An arginine stands out on the helical face of our target, a DUF465 domain-containing protein from Acidobacteriota. Its long, positively charged side chain lies among glutamines, acidic residues and small hydrophobic patches. Our binder was a nanobody, numbered here sequentially rather than by an antibody scheme.

The target sequence: MPESANGPDSGFRPLDKHAMDMSTADPVRDELLRTSQQFRDLVNQHAEHEKRLSELQHLSFPSDEEQNEETVLKRQKLAIKDEIYAMMHHAQAGH

The starting nanobody: QVQLVESGGGLVRTGGSLRLSCAASGSSGGVFMQKWYRQAPGLQREWIATIWSNGLKGYASSVEGRFTGSRENEETVYLYLNNLEPEDTAVYYCEVLLKNSAQFYWGQGTQVTVSS

Predicted complex (target, then binder):
Amino acid sequence: MPESANGPDSGFRPLDKHAMDMSTADPVRDELLRTSQQFRDLVNQHAEHEKRLSELQHLSFPSDEEQNEETVLKRQKLAIKDEIYAMMHHAQAGH
Amino acid sequence: QVQLVESGGGLVRTGGSLRLSCAASGSSGGVFMQKWYRQAPGLQREWIATIWSNGLKGYASSVEGRFTGSRENEETVYLYLNNLEPEDTAVYYCEVLLKNSAQFYWGQGTQVTVSS
């Protein structure tokens, strides 16, 4: 039984919050948007998830399927966000 | 019920190659994201690769250029390990996030041993 599969592999969450609080004028993010199709695709995917989540969160009486969709999209959005910030930190460390 | 199986490990000499497989059987909508980790005895797990359902791939600097991920289908991802070194000796694990579940899944791992 692998016991250490948890926790450390998600250690970018504090960095995600910190980078997100500063990202509206972040030059590393702006450079990646200009130069990386991978980065643009992740940012677009994140935005599509946020849009769908907003729709689901405004439902008064969501079905079981809609509640499950919301939970799944929240998890996927976190995974996308983690990768966005990992790319930003890699680009920052590289130059 | 979803079952995650890693396979393809084995013993190879330095400079050799292996193909690892990560298969998530029983998933109804396929895999959204797969990550590969490895753990050598006495060390912490090390992230090595991420393969996304949209074709994006990312690699740790320690393996970039030598390891290549490839999506076979909705359930299966391969990791090609080339130019193997003894330092690559570890148990390799796959972690998945499915398109239709918020649950992460881990396999039992596959042993890779690189002899000098």

At the outset, the nanobody's CDR3 lay against that arginine, target R75, while CDR1 and CDR2 covered neighbouring helical surface. Each step edited the best design so far, which we will call the template. Nobody measured binding: every structure and outcome came from a structure prediction model.

## Step 1: four edits in CDR3

We begin with E95K, K99Y, S101G and F104N. E95 had no steady contact, K99 made a backbone hydrogen bond to target Q76, S101 grazed target V72, and F104 rested on target R75. The variant was predicted to bind more weakly, and the template stayed. No reliable pose emerged, leaving the cause open.

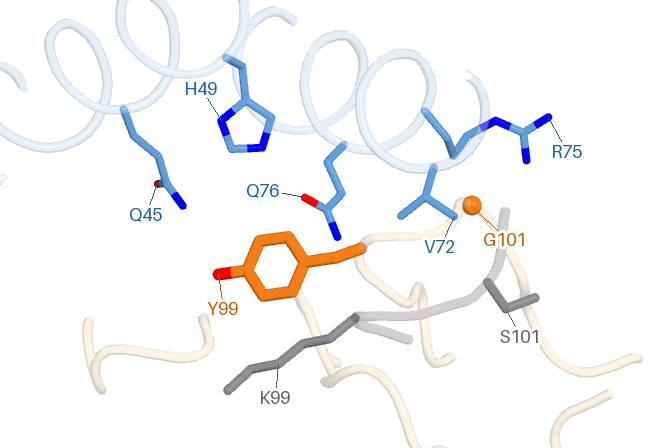
K99Y and S101G overlaid on the template's pose near target V72, R75 and Q76, with old side chains gray, new ones orange and target residues blue. Dashes in these pictures mark polar contacts in a single prediction; the discussion ignores those that don't recur across predictions.

## Step 2: positions 58 and 102

Next came G58R in CDR2 and A102P in CDR3. G58 had no regular partner; A102 touched target T71 and made a backbone hydrogen bond to target R75. The pair was predicted to stabilize the complex and became the template.

The pose shifted, and R58 formed a salt bridge with target E83. P102 kept the earlier contacts and added target V72, while binder K57 lost its backbone bond to target Q38. Charge pairing and a stiffer loop could both have helped.

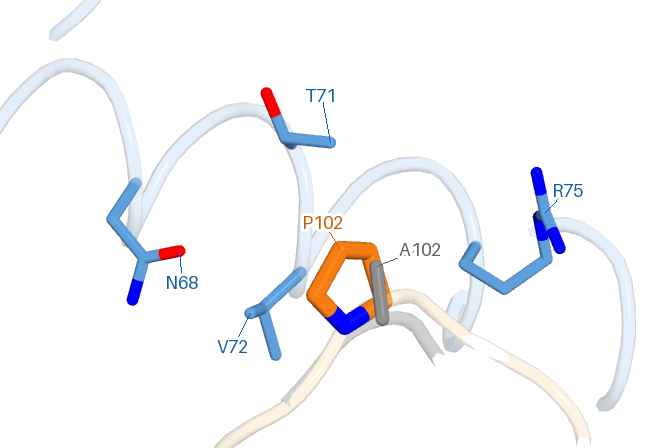
A102P beside target N68, T71, V72 and R75.

## Step 3: positions 99 and 104

K99I and F104L replaced the lysine bonded to target Q76 and the ring on target R75. The score was essentially unchanged, so we kept the template. I99 preserved the backbone bond, which evidently did not require lysine, while L104 only brushed the arginine.

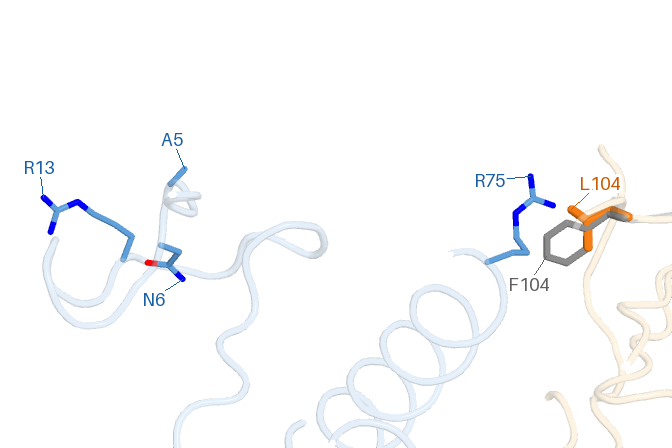
F104L with target R75 and nearby A5, N6 and R13.

## Step 4: positions 56, 57 and 104

This step combined L56I, K57T and F104Y. L56 lay against target Q38, L42 and E83, K57 grazed target Q38, and F104 covered target R75. The result was superior by the score and was carried forward.

I56 kept target Q38 and L42, T57 still only grazed Q38, and Y104 stayed on R75. Binder M33 gained contact with target A79. Tyrosine's electron-rich ring suits arginine, but these small contact changes do not clearly explain the gain.

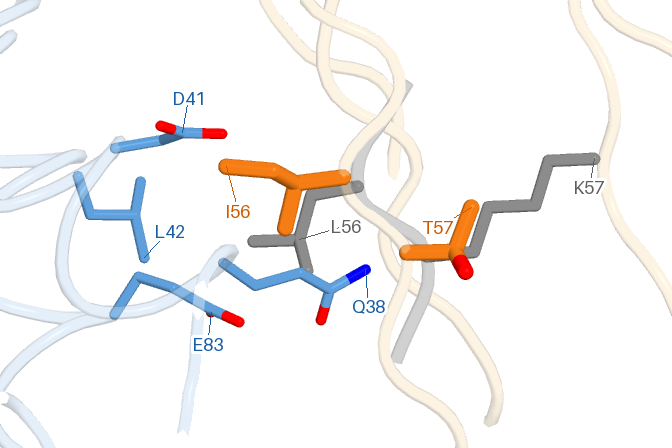
L56I and K57T near target Q38, D41, L42 and E83.

## Step 5: two isoleucines

V31I in CDR1 and T50I in CDR2 changed residues with no steady target contact. This design was predicted to bind more tightly and took over as template. I31 still had no partner, but I50 reached target E83, while binder M33 lost target A79. Added packing beside the salt bridge is a plausible reason, though T50I was not tested alone.

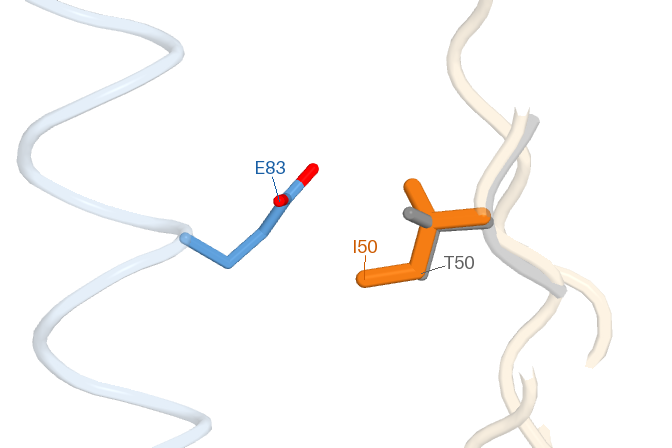
T50I next to target E83.

## Step 6: positions 34 and 54

Then came Q34A, at a CDR1 position without steady contact, and N54I, where the CDR2 asparagine skimmed target Q45. Predicted binding was about the same, and neither edit was kept. A34 gained no partner; I54 settled against Q45, apparently too little to matter.

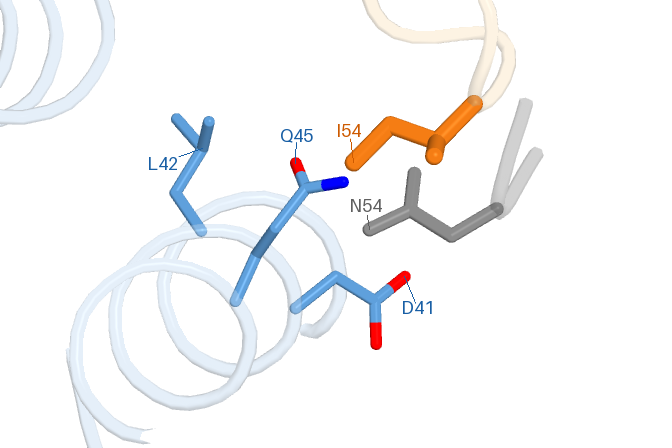
N54I facing target D41, L42 and Q45.

## Step 7: positions 32 and 99

F32L altered the CDR1 ring lying on target Q45, Q76 and I80, and K99R the residue bonded to target Q76. The pair was predicted to destabilize the complex severely and was dropped. The model found no convincing pose. Since position 99 had accepted isoleucine, losing the broad ring at 32 is the likelier cause.

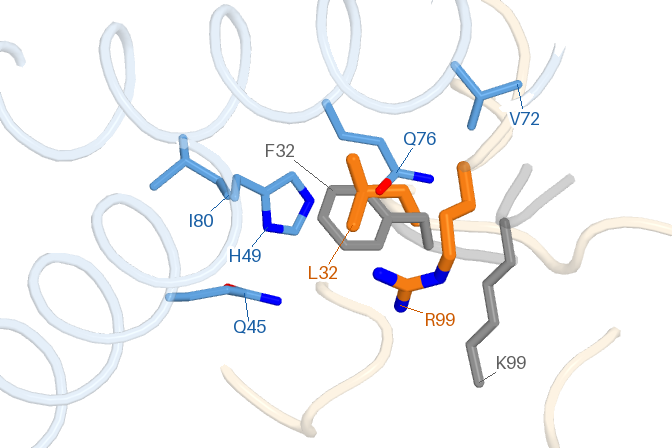
F32L and K99R overlaid on the template's pose near target Q45, Q76 and I80.

## Step 8: positions 95 and 102

Here E95K was paired with P102Y. E95 had no steady contact, whereas P102 sat on target T71 and V72 and bonded to target R75. The variant was far inferior by the score and was discarded, with no dependable pose. Tyrosine may have been too bulky, but the charge reversal at 95, shared with step 1, is also suspect.

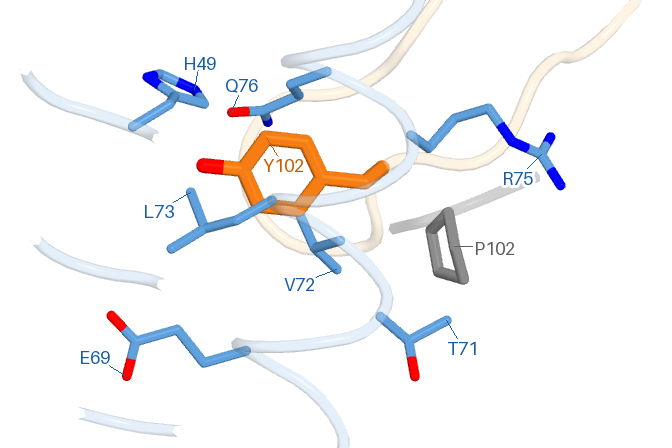
P102Y overlaid on the template's pose near target T71, V72 and R75.

## Step 9: positions 32 and 102

F32N and P102T changed the ring on target Q45, Q76 and I80 and the proline on target T71, V72 and R75. Binding was predicted to be much weaker, so the template stood. The binder could not be placed reliably. Both edits put polar groups where nonpolar rings had packed, and either could be responsible.

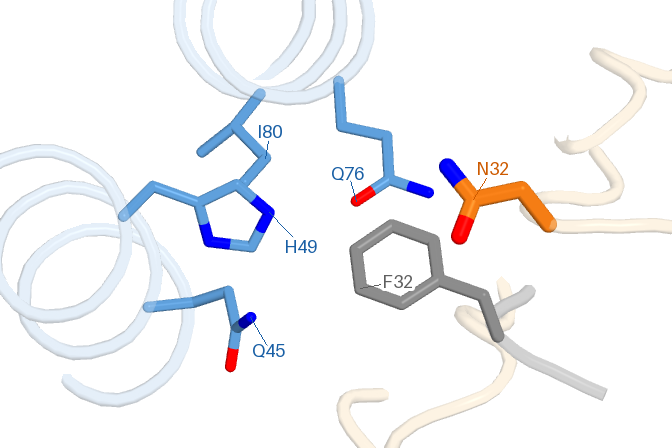
F32N among target Q45, H49, Q76 and I80.

## Step 10: positions 52 and 100

We turn to W52E and N100M. W52, in CDR2, covered target A79, I80 and E83; N100, in CDR3, lightly touched target N68 and V72. These edits were predicted to destabilize the complex greatly and were not kept. No trustworthy pose remained. Glutamate probably mattered more, removing a large hydrophobic surface and bringing negative charge near target E83.

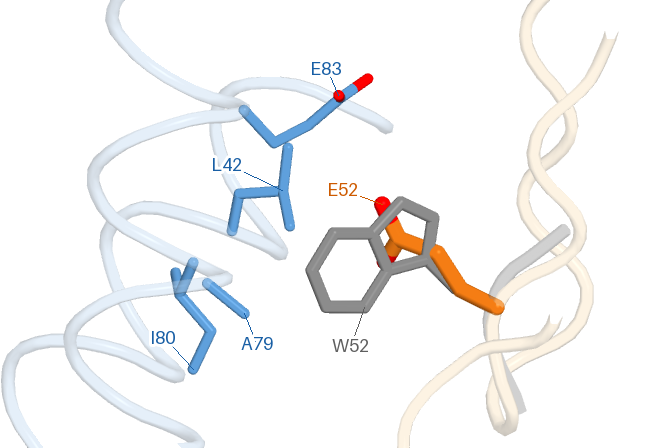
W52E overlaid on the template's pose near target L42, A79, I80 and E83.

## Step 11: positions 56 and 104

I56L restored leucine at the position touching target Q38 and L42, and Y104H changed the ring on target R75. By the score this was inferior, and the template remained. L56 regained target E83 and H104 stayed on R75, so lost contacts do not explain it. Histidine may be a poorer partner for arginine, or position 56 may prefer a beta-branched residue.

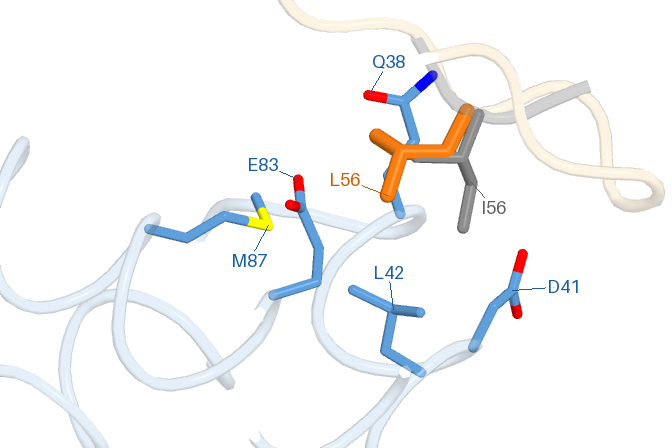
I56L near target Q38, L42, E83 and M87.

## Step 12: four edits in CDR1 and CDR2

This step combined S28N, Q34A, N54I and I56V. S28 and Q34 had no steady contacts, N54 skimmed target Q45, and I56 touched target Q38 and L42. Tighter binding was predicted, and all four entered the template.

N28 and A34 found no partners, and V56 kept its predecessor's. I54 now spanned target D41, L42 and Q45. Binder W52 gained target L42, T57 made a backbone bond to target Q38, and F32 traded target Q45 for H49. Q34A and N54I had made no difference in step 6, so perhaps the smaller valine let CDR2 close around L42, though S28N may also have contributed.

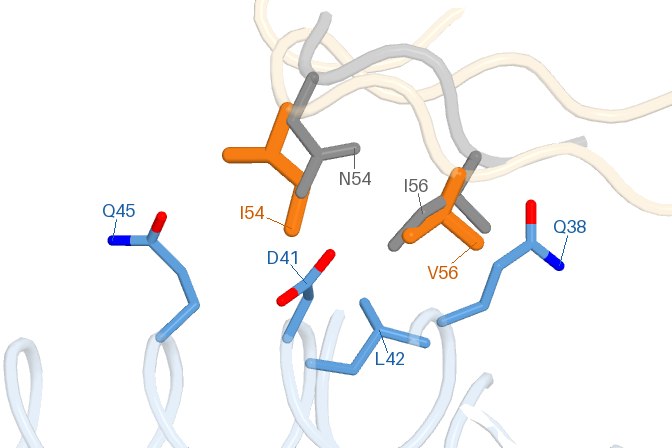
I56V and N54I around target Q38, D41, L42 and Q45.

## Step 13: positions 97 and 102

L97Y replaced a CDR3 leucine lying on target R75 and Q76, and P102D the proline on target T71, V72 and R75. The variant was predicted to bind far more weakly and was set aside.

D102 formed a salt bridge with R75 but lost T71 and V72, and Y97 had no steady contact. Binder F32, I50 and W52 also lost target H49, E83 and L42, respectively. One new charge pair apparently could not repay so much packing.

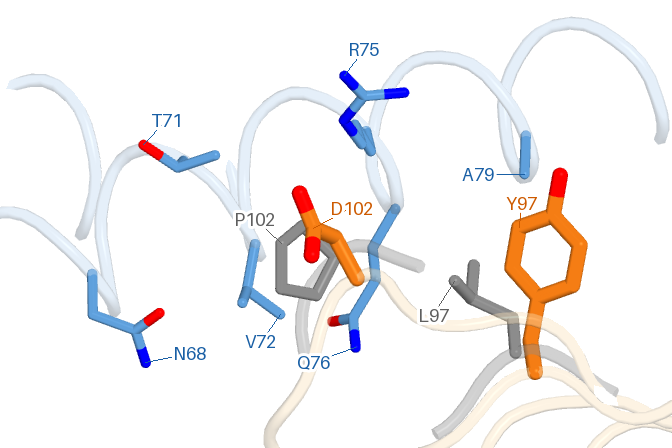
P102D and L97Y near target T71, V72, R75 and Q76.

## Step 14: four edits in CDR2 and CDR3

Next were I50G, T57S, L97V and N100Y. On the target, I50 touched E83, T57 bonded to Q38, L97 lay on R75 and Q76, and N100 grazed N68 and V72. The set was predicted to destabilize the complex, and the template held.

The pose moved. S57 kept its bond, Y100 made a backbone bond to target N68, and R58 reached target M87. But G50 lost target E83 and V97 lost target R75, suggesting that the shorter residues gave up useful packing.

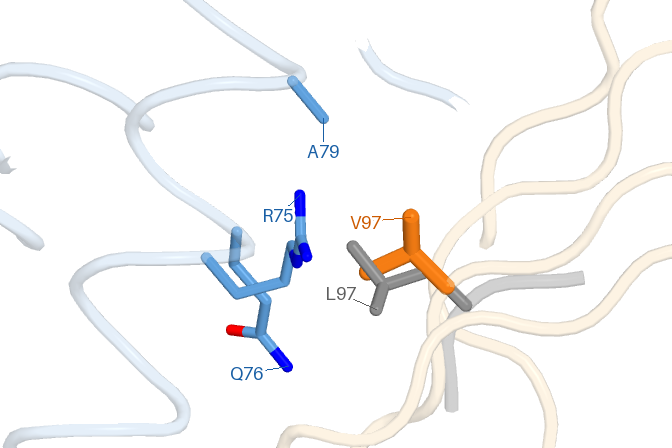
L97V beside target R75, Q76 and A79.

## Step 15: positions 54 and 57

I54F enlarged the residue on target D41, L42 and Q45, and T57V changed the one bonded to target Q38. Predicted binding hardly moved, and the template stayed. F54 kept L42 and Q45, and V57 kept the backbone bond. Binder V56 traded target L42 for D41, while R58 gained target M87; the exchanges seemingly balanced.

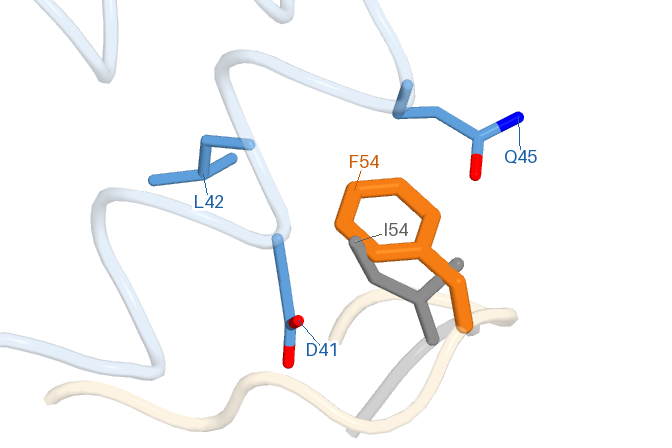
I54F against target D41, L42 and Q45.

## Step 16: positions 52 and 54

W52L and I54N changed the tryptophan covering target L42, A79, I80 and E83 and the isoleucine on target D41, L42 and Q45. This pair proved far inferior by the score and was dropped.

L52 merely grazed target L42 and Q45, N54 hydrogen-bonded to Q45, and binder F32 lost target H49. Earlier templates had managed with asparagine at 54, so leucine's failure to fill the tryptophan's space probably dominated.

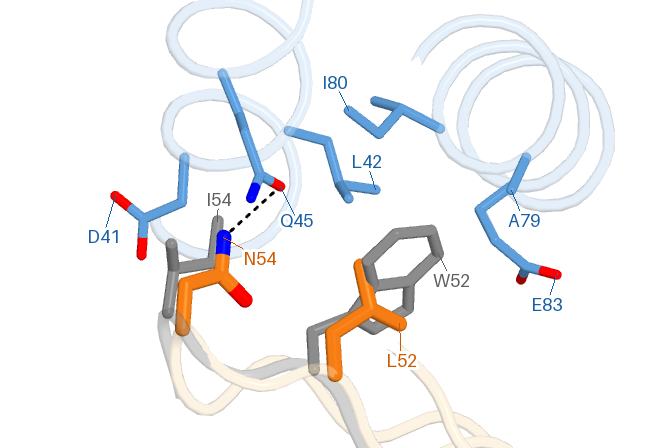
W52L and I54N near target L42, Q45, A79, I80 and E83.

## Step 17: three edits in CDR3

L97F, L98I and P102L came together. On the target, L97 lay against R75 and Q76, L98 made a backbone bond to Q76, and P102 met T71, V72 and R75. Much weaker binding was predicted, leaving the template in place. No credible pose was found; extra bulk or a changed loop shape may have spoiled the fit.

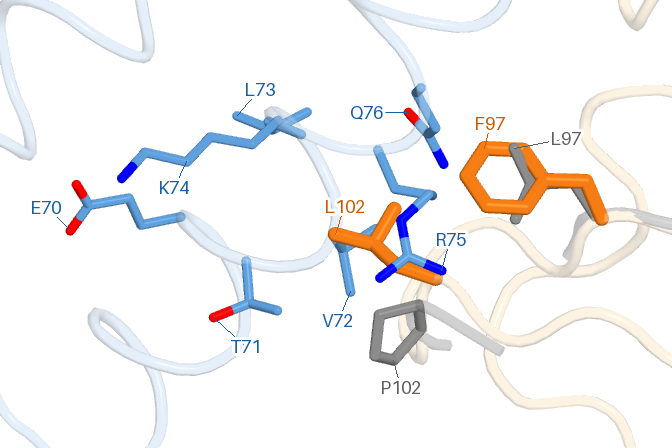
P102L and L97F overlaid on the template's pose near target T71, V72, R75 and Q76.

## What this target wants

The best design came from step 12. It was predicted to bind far more tightly than the start, with a confidently modelled interface.

Its sequence: QVQLVESGGGLVRTGGSLRLSCAASGSNGGIFMAKWYRQAPGLQREWIAIIWSIGVTRYASSVEGRFTGSRENEETVYLYLNNLEPEDTAVYYCEVLLKNSPQYYWGQGTQVTVSS

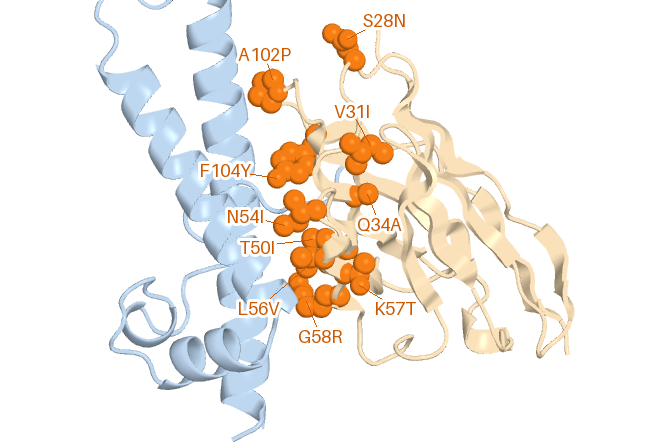
The final complex, with the target pale blue, the binder pale orange and side chains that differ from the start as orange spheres.

Most edits travelled together, so preferences at single positions remain inferences. The predictions favored large aromatics at the binder's centre: F32 on target H49, Q76 and I80, and W52 on target L42, A79, I80 and E83. Beside them, they favored hydrophobic residues at 54 and 56 around target L42, with I50 and a positive R58 meeting target E83.

In CDR3, they favored L97 and Y104 against target R75, and compact P102 on target T71 and V72. Binder positions 57 and 99 bonded through their backbones to target Q38 and Q76 and tolerated several side chains.

The predictions argued against shrinking F32 or W52, resizing L97, replacing P102 with bulky or polar residues, and trading broad packing for a single polar bond.